Changing an antibody Fv against a DUF6950 family protein

The target is a DUF6950 family protein from Sedimenticola selenatireducens.

Target sequence: MMRLDGWEKRLMELLQAAHDRPFEWGNHDCALFAAAGVLAITGNDVAADVRGHYSSAKGALKVLKTLGMADLESATTHLLGNPVDTRLAGRGDVVLVETANGPTLAICAGIYAFAPGEKGSIAMARHAWRNAWKVG

Starting Fv, with VH and VL each numbered sequentially: VH: QVQLVQSGAEVKKPGSSVKVSCKASGYTFTISKIHWVRQAPGQGLEWIGYIYPLLDSIEYNQKFKDKATITADESTNTAYMELSSLRSEDTAVYYCARSRSGRYYWGQGTLVTVSS VL: DIQMTQSPSTLSASVGDRVTITCSASSSLLALHWYQQKPGKAPKLLIYTTSKLQSGVPARFSGSGSGTEFTLTISSLQPDDFATYYCHQNYSPHQTFGQGTKVEVK

Predicted complex (target, then binder):
Amino acid sequence: MMRLDGWEKRLMELLQAAHDRPFEWGNHDCALFAAAGVLAITGNDVAADVRGHYSSAKGALKVLKTLGMADLESATTHLLGNPVDTRLAGRGDVVLVETANGPTLAICAGIYAFAPGEKGSIAMARHAWRNAWKVG
Amino acid sequence: QVQLVQSGAEVKKPGSSVKVSCKASGYTFTISKIHWVRQAPGQGLEWIGYIYPLLDSIEYNQKFKDKATITADESTNTAYMELSSLRSEDTAVYYCARSRSGRYYWGQGTLVTVSS
Amino acid sequence: DIQMTQSPSTLSASVGDRVTITCSASSSLLALHWYQQKPGKAPKLLIYTTSKLQSGVPARFSGSGSGTEFTLTISSLQPDDFATYYCHQNYSPHQTFGQGTKVEVK
């Protein structure tokens, strides 16, 4: 998949709109936010068939199982290709970040990657990134 | 290769019901949503609802929740929409559409005419 | 539900004209789709995900926009392009269409 002309502005607008938007399973969670990044940057809506179809962590896992995916890392690799070294992640790429609640997906914005948190976006520094996928 | 073939035009009296079929081929039926969309004469497109067999999910536009019933038969790869208590304002072309990556692939449409 | 408003509702144009149709959403969208419909026919996908051209669609069609404002442009109108155009959002489970823009012969 290729990046769209003007992807930088689309990414900036996505990040700005998400800043105060609270986490919500099935509408604004780490996987759907990463997919929204892919959509904004490349025009490919990789989450179109799952958005709105779960409302909990257990529901999310059931959807992954029904689609034949073991976890978020497997699903991301299936959609975006093999991961790369996190030092190669640039703006708009997807990263996997280790957190106290387990691994989570985030959008790289440069120095930080962002994911939905309870009261809005949370920033996660590069040293916490475990995997990266090029977008486009 | 994806085809959605709808049942033929219907002429119905007020108060009756009609069941429109939408037979799908060229893809794995269960993995895509089938949407229903109405277009009254000279009017725009109006979303009625969808069925998503993979996740056992059905969703309706609130305007149509007491008018339309959407079902599917996976053994025949066919979706159905039943309209109840027909009125003259239900006269419209009714489309089914498969969504793939958020894009609609439309059936040919079924004209339902409700006249007294 | 996300309301979609197209402008203009009707547009009179001549072959060779540059035509621009706008679609405004009541909430910010990441993308939307554009469909063409001719009388007696099902809608046909033209542009998906704001700016991507569907296979078989002539290059004179283009789409752009972000946030709440999106446009469909026909760079040089051809006789085959007189039709009604609809924008469509399917980002949320509840789908919505714009009311349509009819492009007519001037």

All structures and changes in binding described here are computed predictions, not measurements.

What happens with VH L54P, in CDR-H2? The change is predicted to diminish binding. The leucine rests against T66 in a target helix, while the proline mutant cannot be placed on the target with confidence. Proline has less reach and restricts the backbone, so it may give up that contact or distort the loop.

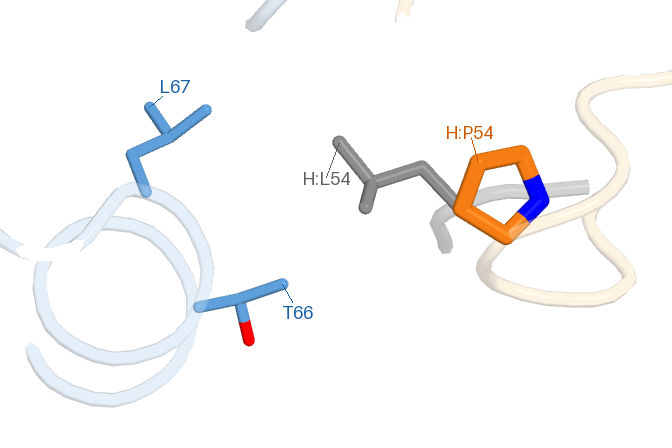
VH L54P laid onto the earlier design's pose near target T66 and L67, with the old side chain gray, the new one orange and the target's residues blue. These views use one predicted model apiece and draw its polar contacts as dashes; the text follows the consensus of the predictions, so the two can differ.

How does VH S101I, in CDR-H3, fare? The modelled interaction gets weaker. The serine only grazes target D45, A48 and D49, and no reliable pose emerges with isoleucine. A branched hydrocarbon is probably a poor neighbour for the aspartates, since it takes up more room and cannot hydrogen bond to them.

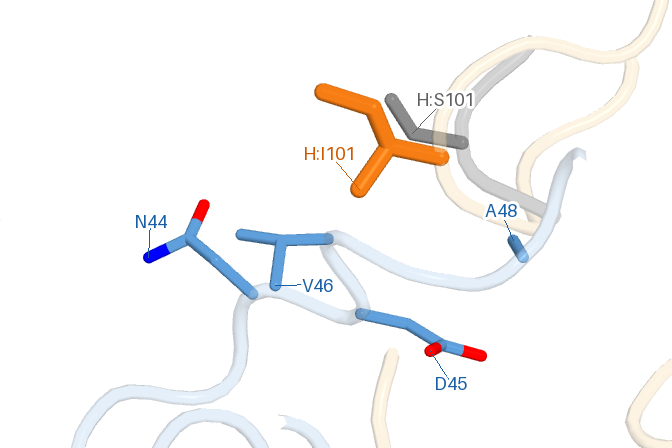
VH S101I with target N44, D45, V46 and A48.

What does VH Y52N do in CDR-H2? It is predicted to diminish binding sharply. The tyrosine hydrogen bonds to the backbone of target D49 and lies against both D49 and H53. The mutant's placement is uncertain, but asparagine, though polar, probably lacks the length to keep that bond and the broad face to cover these residues.

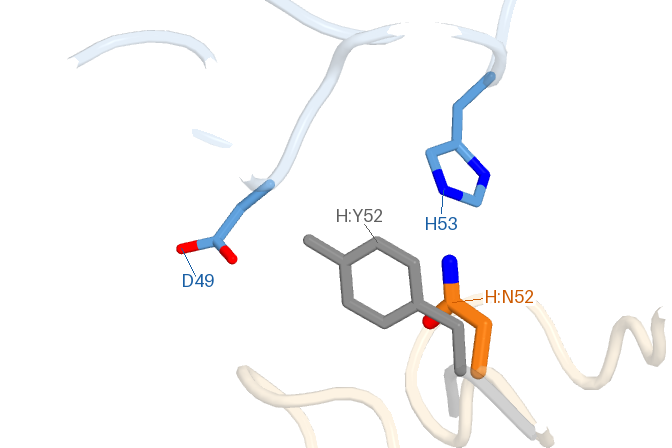
VH Y52N laid onto the earlier design's pose, with target D49 and H53.

What follows from VH K33V, in CDR-H1? The modelled interaction gets weaker. The lysine both touches target H53 and hydrogen bonds to it, whereas the valine mutant yields no trustworthy pose. Valine is short and has no polar group, so losing that bond is a plausible cause.

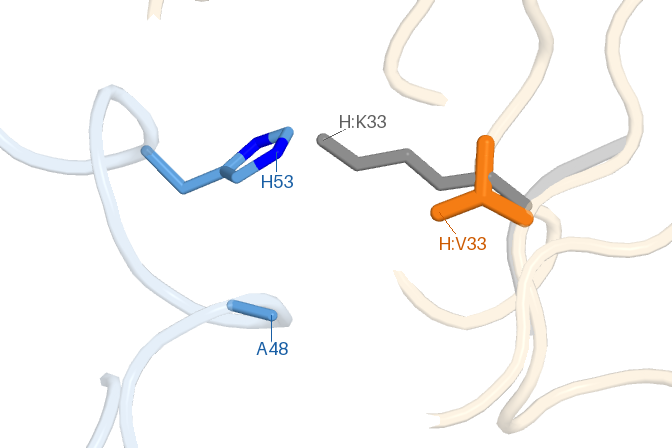
VH K33V laid onto the earlier design's pose, with target A48 and H53.

How about VL S51N, in CDR-L2? This mutant is predicted to diminish binding. The serine makes only glancing contact with target L4, and the model does not settle on a pose with asparagine. So marginal a contact does not explain the result.

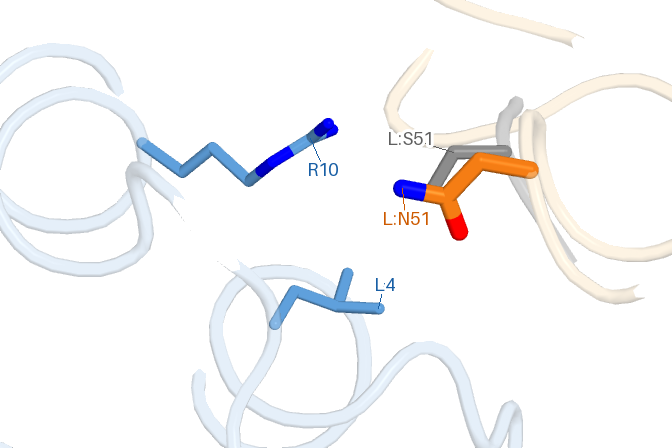
VL S51N with target L4 and R10.

What is the effect of VL S92Y, in CDR-L3? It is predicted to boost binding. The serine has no consistent contact with the target, but the tyrosine reaches R51 and lies against it. Aromatic rings pair well with arginine's flat, charged end and its hydrocarbon stem, which may account for the gain. The change is kept, and this mutant becomes the best design so far.

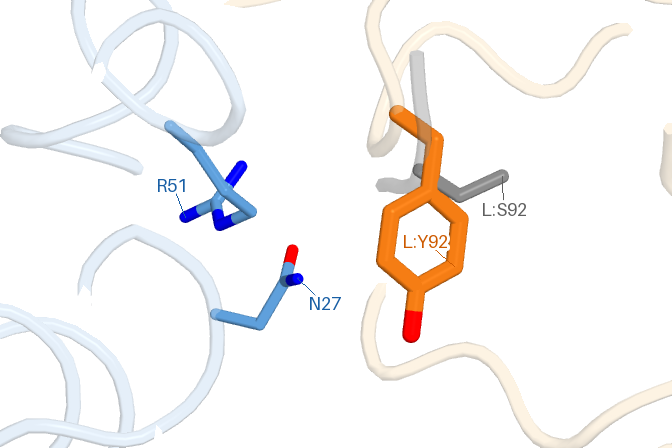
VL S92Y with target N27 and R51.

How does VH K33F compare with that design? The modelled interaction gets much weaker. The lysine's hydrogen bond to target H53 is impossible for phenylalanine, and the mutant has no dependable pose. Valine lacks that chemistry too, so the larger drop here may reflect the added difficulty of fitting a rigid ring where a flexible chain sat.

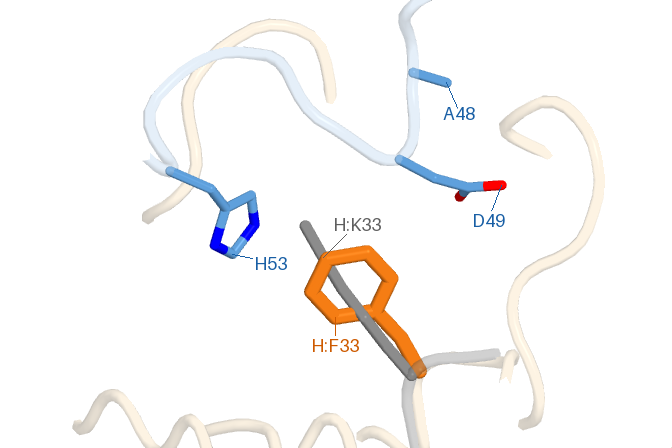
VH K33F laid onto the earlier design's pose, with target A48, D49 and H53.

What comes of VL A31L, in CDR-L1? Predicted binding is essentially unchanged. The alanine touches target L39, and the leucine touches both L39 and D45, while VL T49 loses its own contact with L39. The larger side chain seems to trade one contact for another, and the alanine stays.

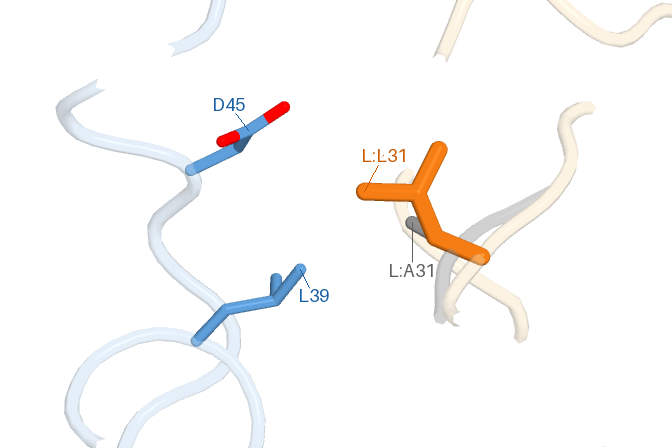
VL A31L with target L39 and D45.

And VH K33I? It is predicted to diminish binding. Isoleucine still sits against target H53, but without the lysine's hydrogen bond. Around it, VH Y50 gains a hydrogen bond to H53, VH L55 moves from target T66 to V63, VH Y52 no longer lies against D49, and VL T49 leaves L39. Taken with valine and phenylalanine, this suggests that nonpolar contact cannot replace the lysine's polar tip.

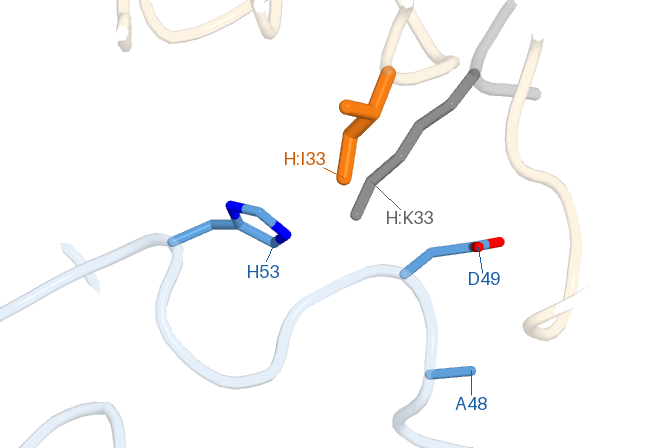
VH K33I with target A48, D49 and H53.

What does VL Y91H do in CDR-L3? The modelled interaction gets far weaker. The tyrosine lies against target L39 and R51, and its backbone hydrogen bonds to R51. The histidine mutant cannot be positioned reliably. Its smaller, more polar ring probably fits less well against a leucine and an arginine together.

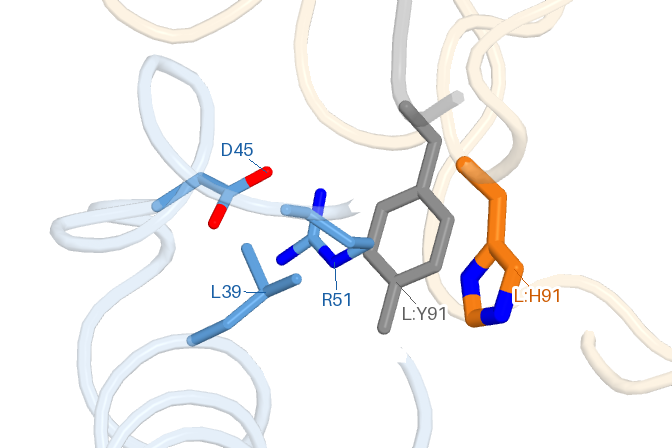
VL Y91H with target L39, D45 and R51.

How does VH S99K, in CDR-H3, turn out? The change is predicted to diminish binding. The serine brushes target D49, and the lysine merely brushes A48 and D49, forming no salt bridge. VL Y91 gains a further hydrogen bond to R51, so the contacts do not explain the decline. A positive charge near an aspartate is apparently not enough in itself.

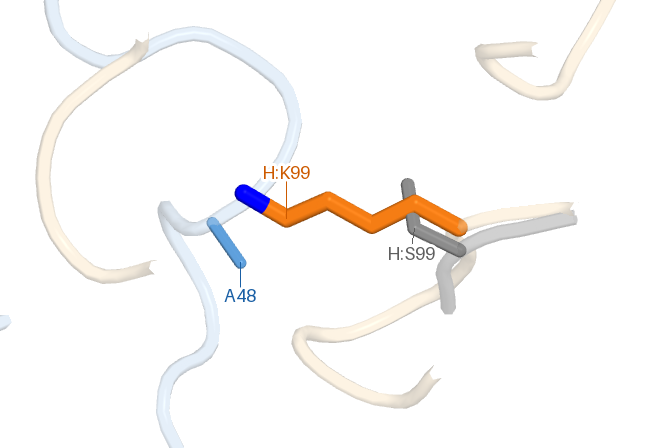
VH S99K with target A48.

What happens with VL Y91Q? A large drop in binding is predicted. With glutamine in place of the ring that meets target L39 and R51, no credible pose is found. Glutamine could in principle make the same backbone hydrogen bond, so the loss points to the tyrosine side chain, which may also hold that backbone in position.

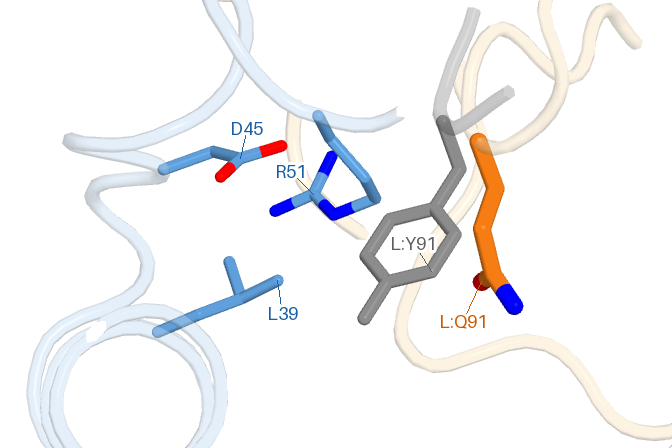
VL Y91Q laid onto the earlier design's pose, with target L39, D45 and R51.

What about VH R100K, in CDR-H3? The modelled interaction gets stronger. The arginine has no lasting contact with the target, whereas the lysine lies against D49 and forms a salt bridge with it. Both residues are positive, so the difference is probably geometric, with lysine's compact tip better placed to meet the carboxylate. This change joins VL S92Y in the best design so far.

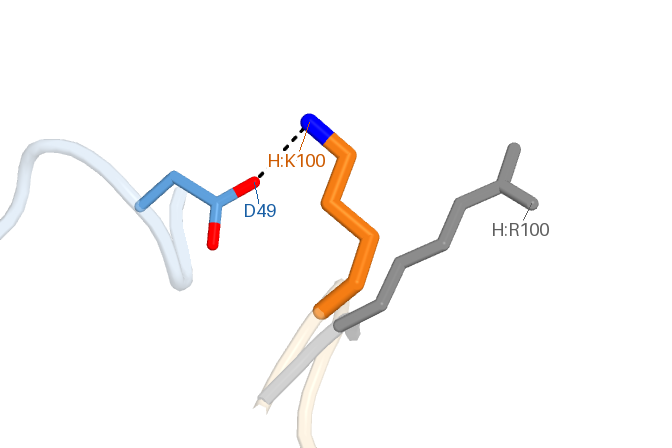
VH R100K with target D49.

How does VL Y91R fare? It is predicted to diminish binding greatly. The tyrosine's contacts with target L39 and R51 give way to an unresolved pose. Repulsion from R51 may contribute, but histidine and glutamine also do very poorly here, so the shared cause is more likely the loss of the large aromatic ring.

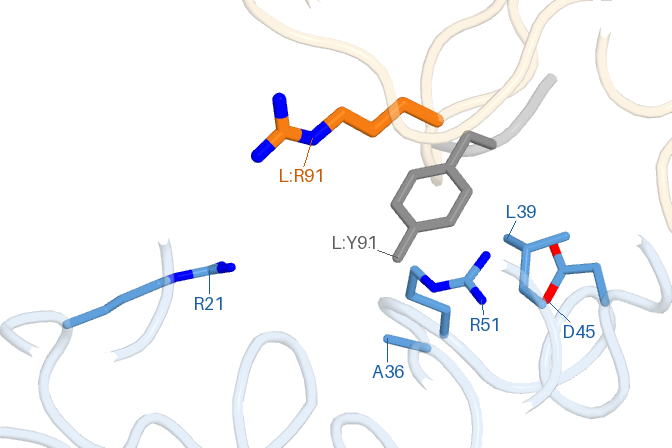
VL Y91R laid onto the earlier design's pose, with target R21, A36, L39, D45 and R51.

What results from VL P93D, in CDR-L3? The modelled interaction gets much weaker. The proline lightly touches target R51 and G52, and the aspartate lightly touches R51 and H53 without forming a salt bridge. Elsewhere, VH K100 loses its salt bridge with target D49. The proline may matter for holding the loop, and with it VL Y91 and Y92, in shape.

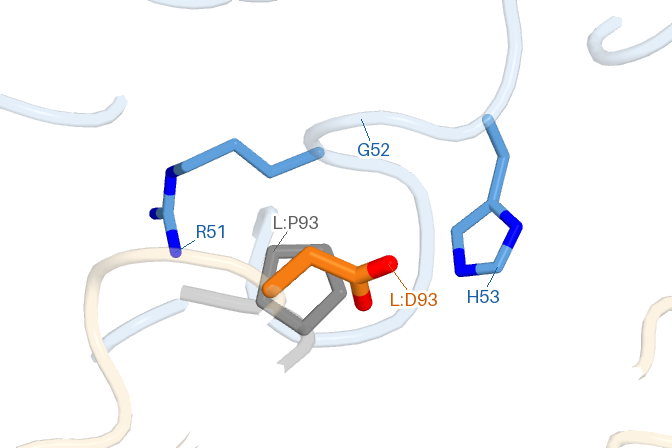
VL P93D with target R51, G52 and H53.

What does VH L54I do? Predicted binding stays about level. The leucine contacts target T66, and the isoleucine contacts both T66 and L67. Unlike proline, an aliphatic residue of leucine's size appears to serve equally well against this helix, though the added contact brings no clear benefit. The leucine is retained.

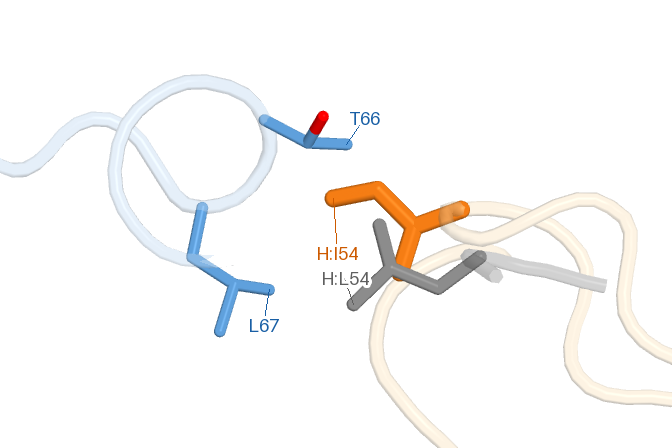
VH L54I with target T66 and L67.

How does VH G102N, in CDR-H3, turn out? It is predicted to boost binding. The glycine only skims target A48, while the asparagine hydrogen bonds to D45, a natural partner for its amide. VH S101 also gains a hydrogen bond to target D49, and VH Y50 one to H53. In exchange, VL L30 leaves target L14, VL A31 leaves L39, and VL T49 loses its bond to the G43 backbone. The new polar contacts from VH seem to outweigh these losses, and the change is kept.

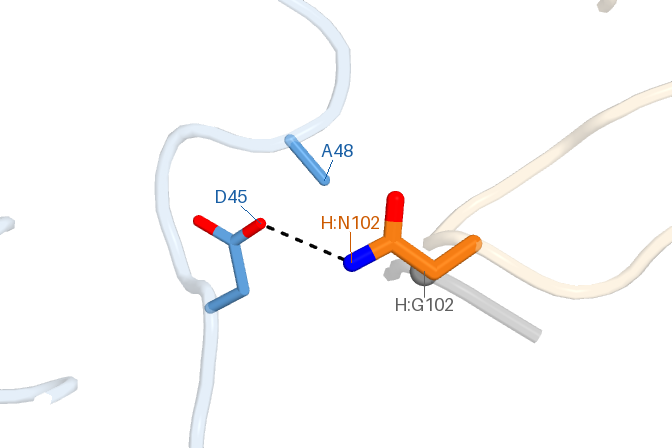
VH G102N with target D45 and A48.

Which design is best overall? It carries VL S92Y, VH R100K and VH G102N. Its modelled interaction is much stronger than that of the starting Fv, although confidence in the predicted interface is only moderate.

Final sequence: VH: QVQLVQSGAEVKKPGSSVKVSCKASGYTFTISKIHWVRQAPGQGLEWIGYIYPLLDSIEYNQKFKDKATITADESTNTAYMELSSLRSEDTAVYYCARSKSNRYYWGQGTLVTVSS VL: DIQMTQSPSTLSASVGDRVTITCSASSSLLALHWYQQKPGKAPKLLIYTTSKLQSGVPARFSGSGSGTEFTLTISSLQPDDFATYYCHQNYYPHQTFGQGTKVEVK

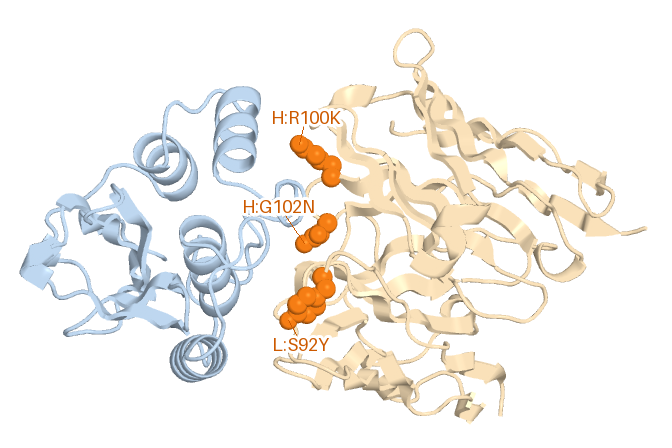
The whole final complex, with the target pale blue, the binder pale orange and the side chains that differ from the start as orange spheres.

What does this target want from a binder? The predictions favor close attention to the loop residues from D45 to H53. Target H53 is met by hydrogen bonds from VH K33, Y50 and S57, and VH Y52 lies across it and D49. The target's aspartates suit well-placed donors in CDR-H3: lysine at VH 100 and serine at VH 101 for D49, and asparagine at VH 102 for D45.

Around target R51, the predictions favor tyrosine at VL 91 and 92, followed by proline at VL 93. The benefit of VL Y92 is predicted when it is introduced, though its contact is not among those seen in the final model. The helices take aliphatic side chains, with VH L54 on T66, VH L55 on V63 and T66, and VL L30 on A36 and L39. Isoleucine at VH 54 and leucine at VL 31 are tolerated without a predicted gain.

The predictions argue most strongly against replacing VL Y91 or VH Y52 with the polar residues tried, and against phenylalanine at VH 33 or aspartate at VL 93. They also disfavor valine or isoleucine at VH 33, proline at VH 54, lysine at VH 99, isoleucine at VH 101 and asparagine at VL 51. Added charge appears to help only where it can actually pair with a partner on the target.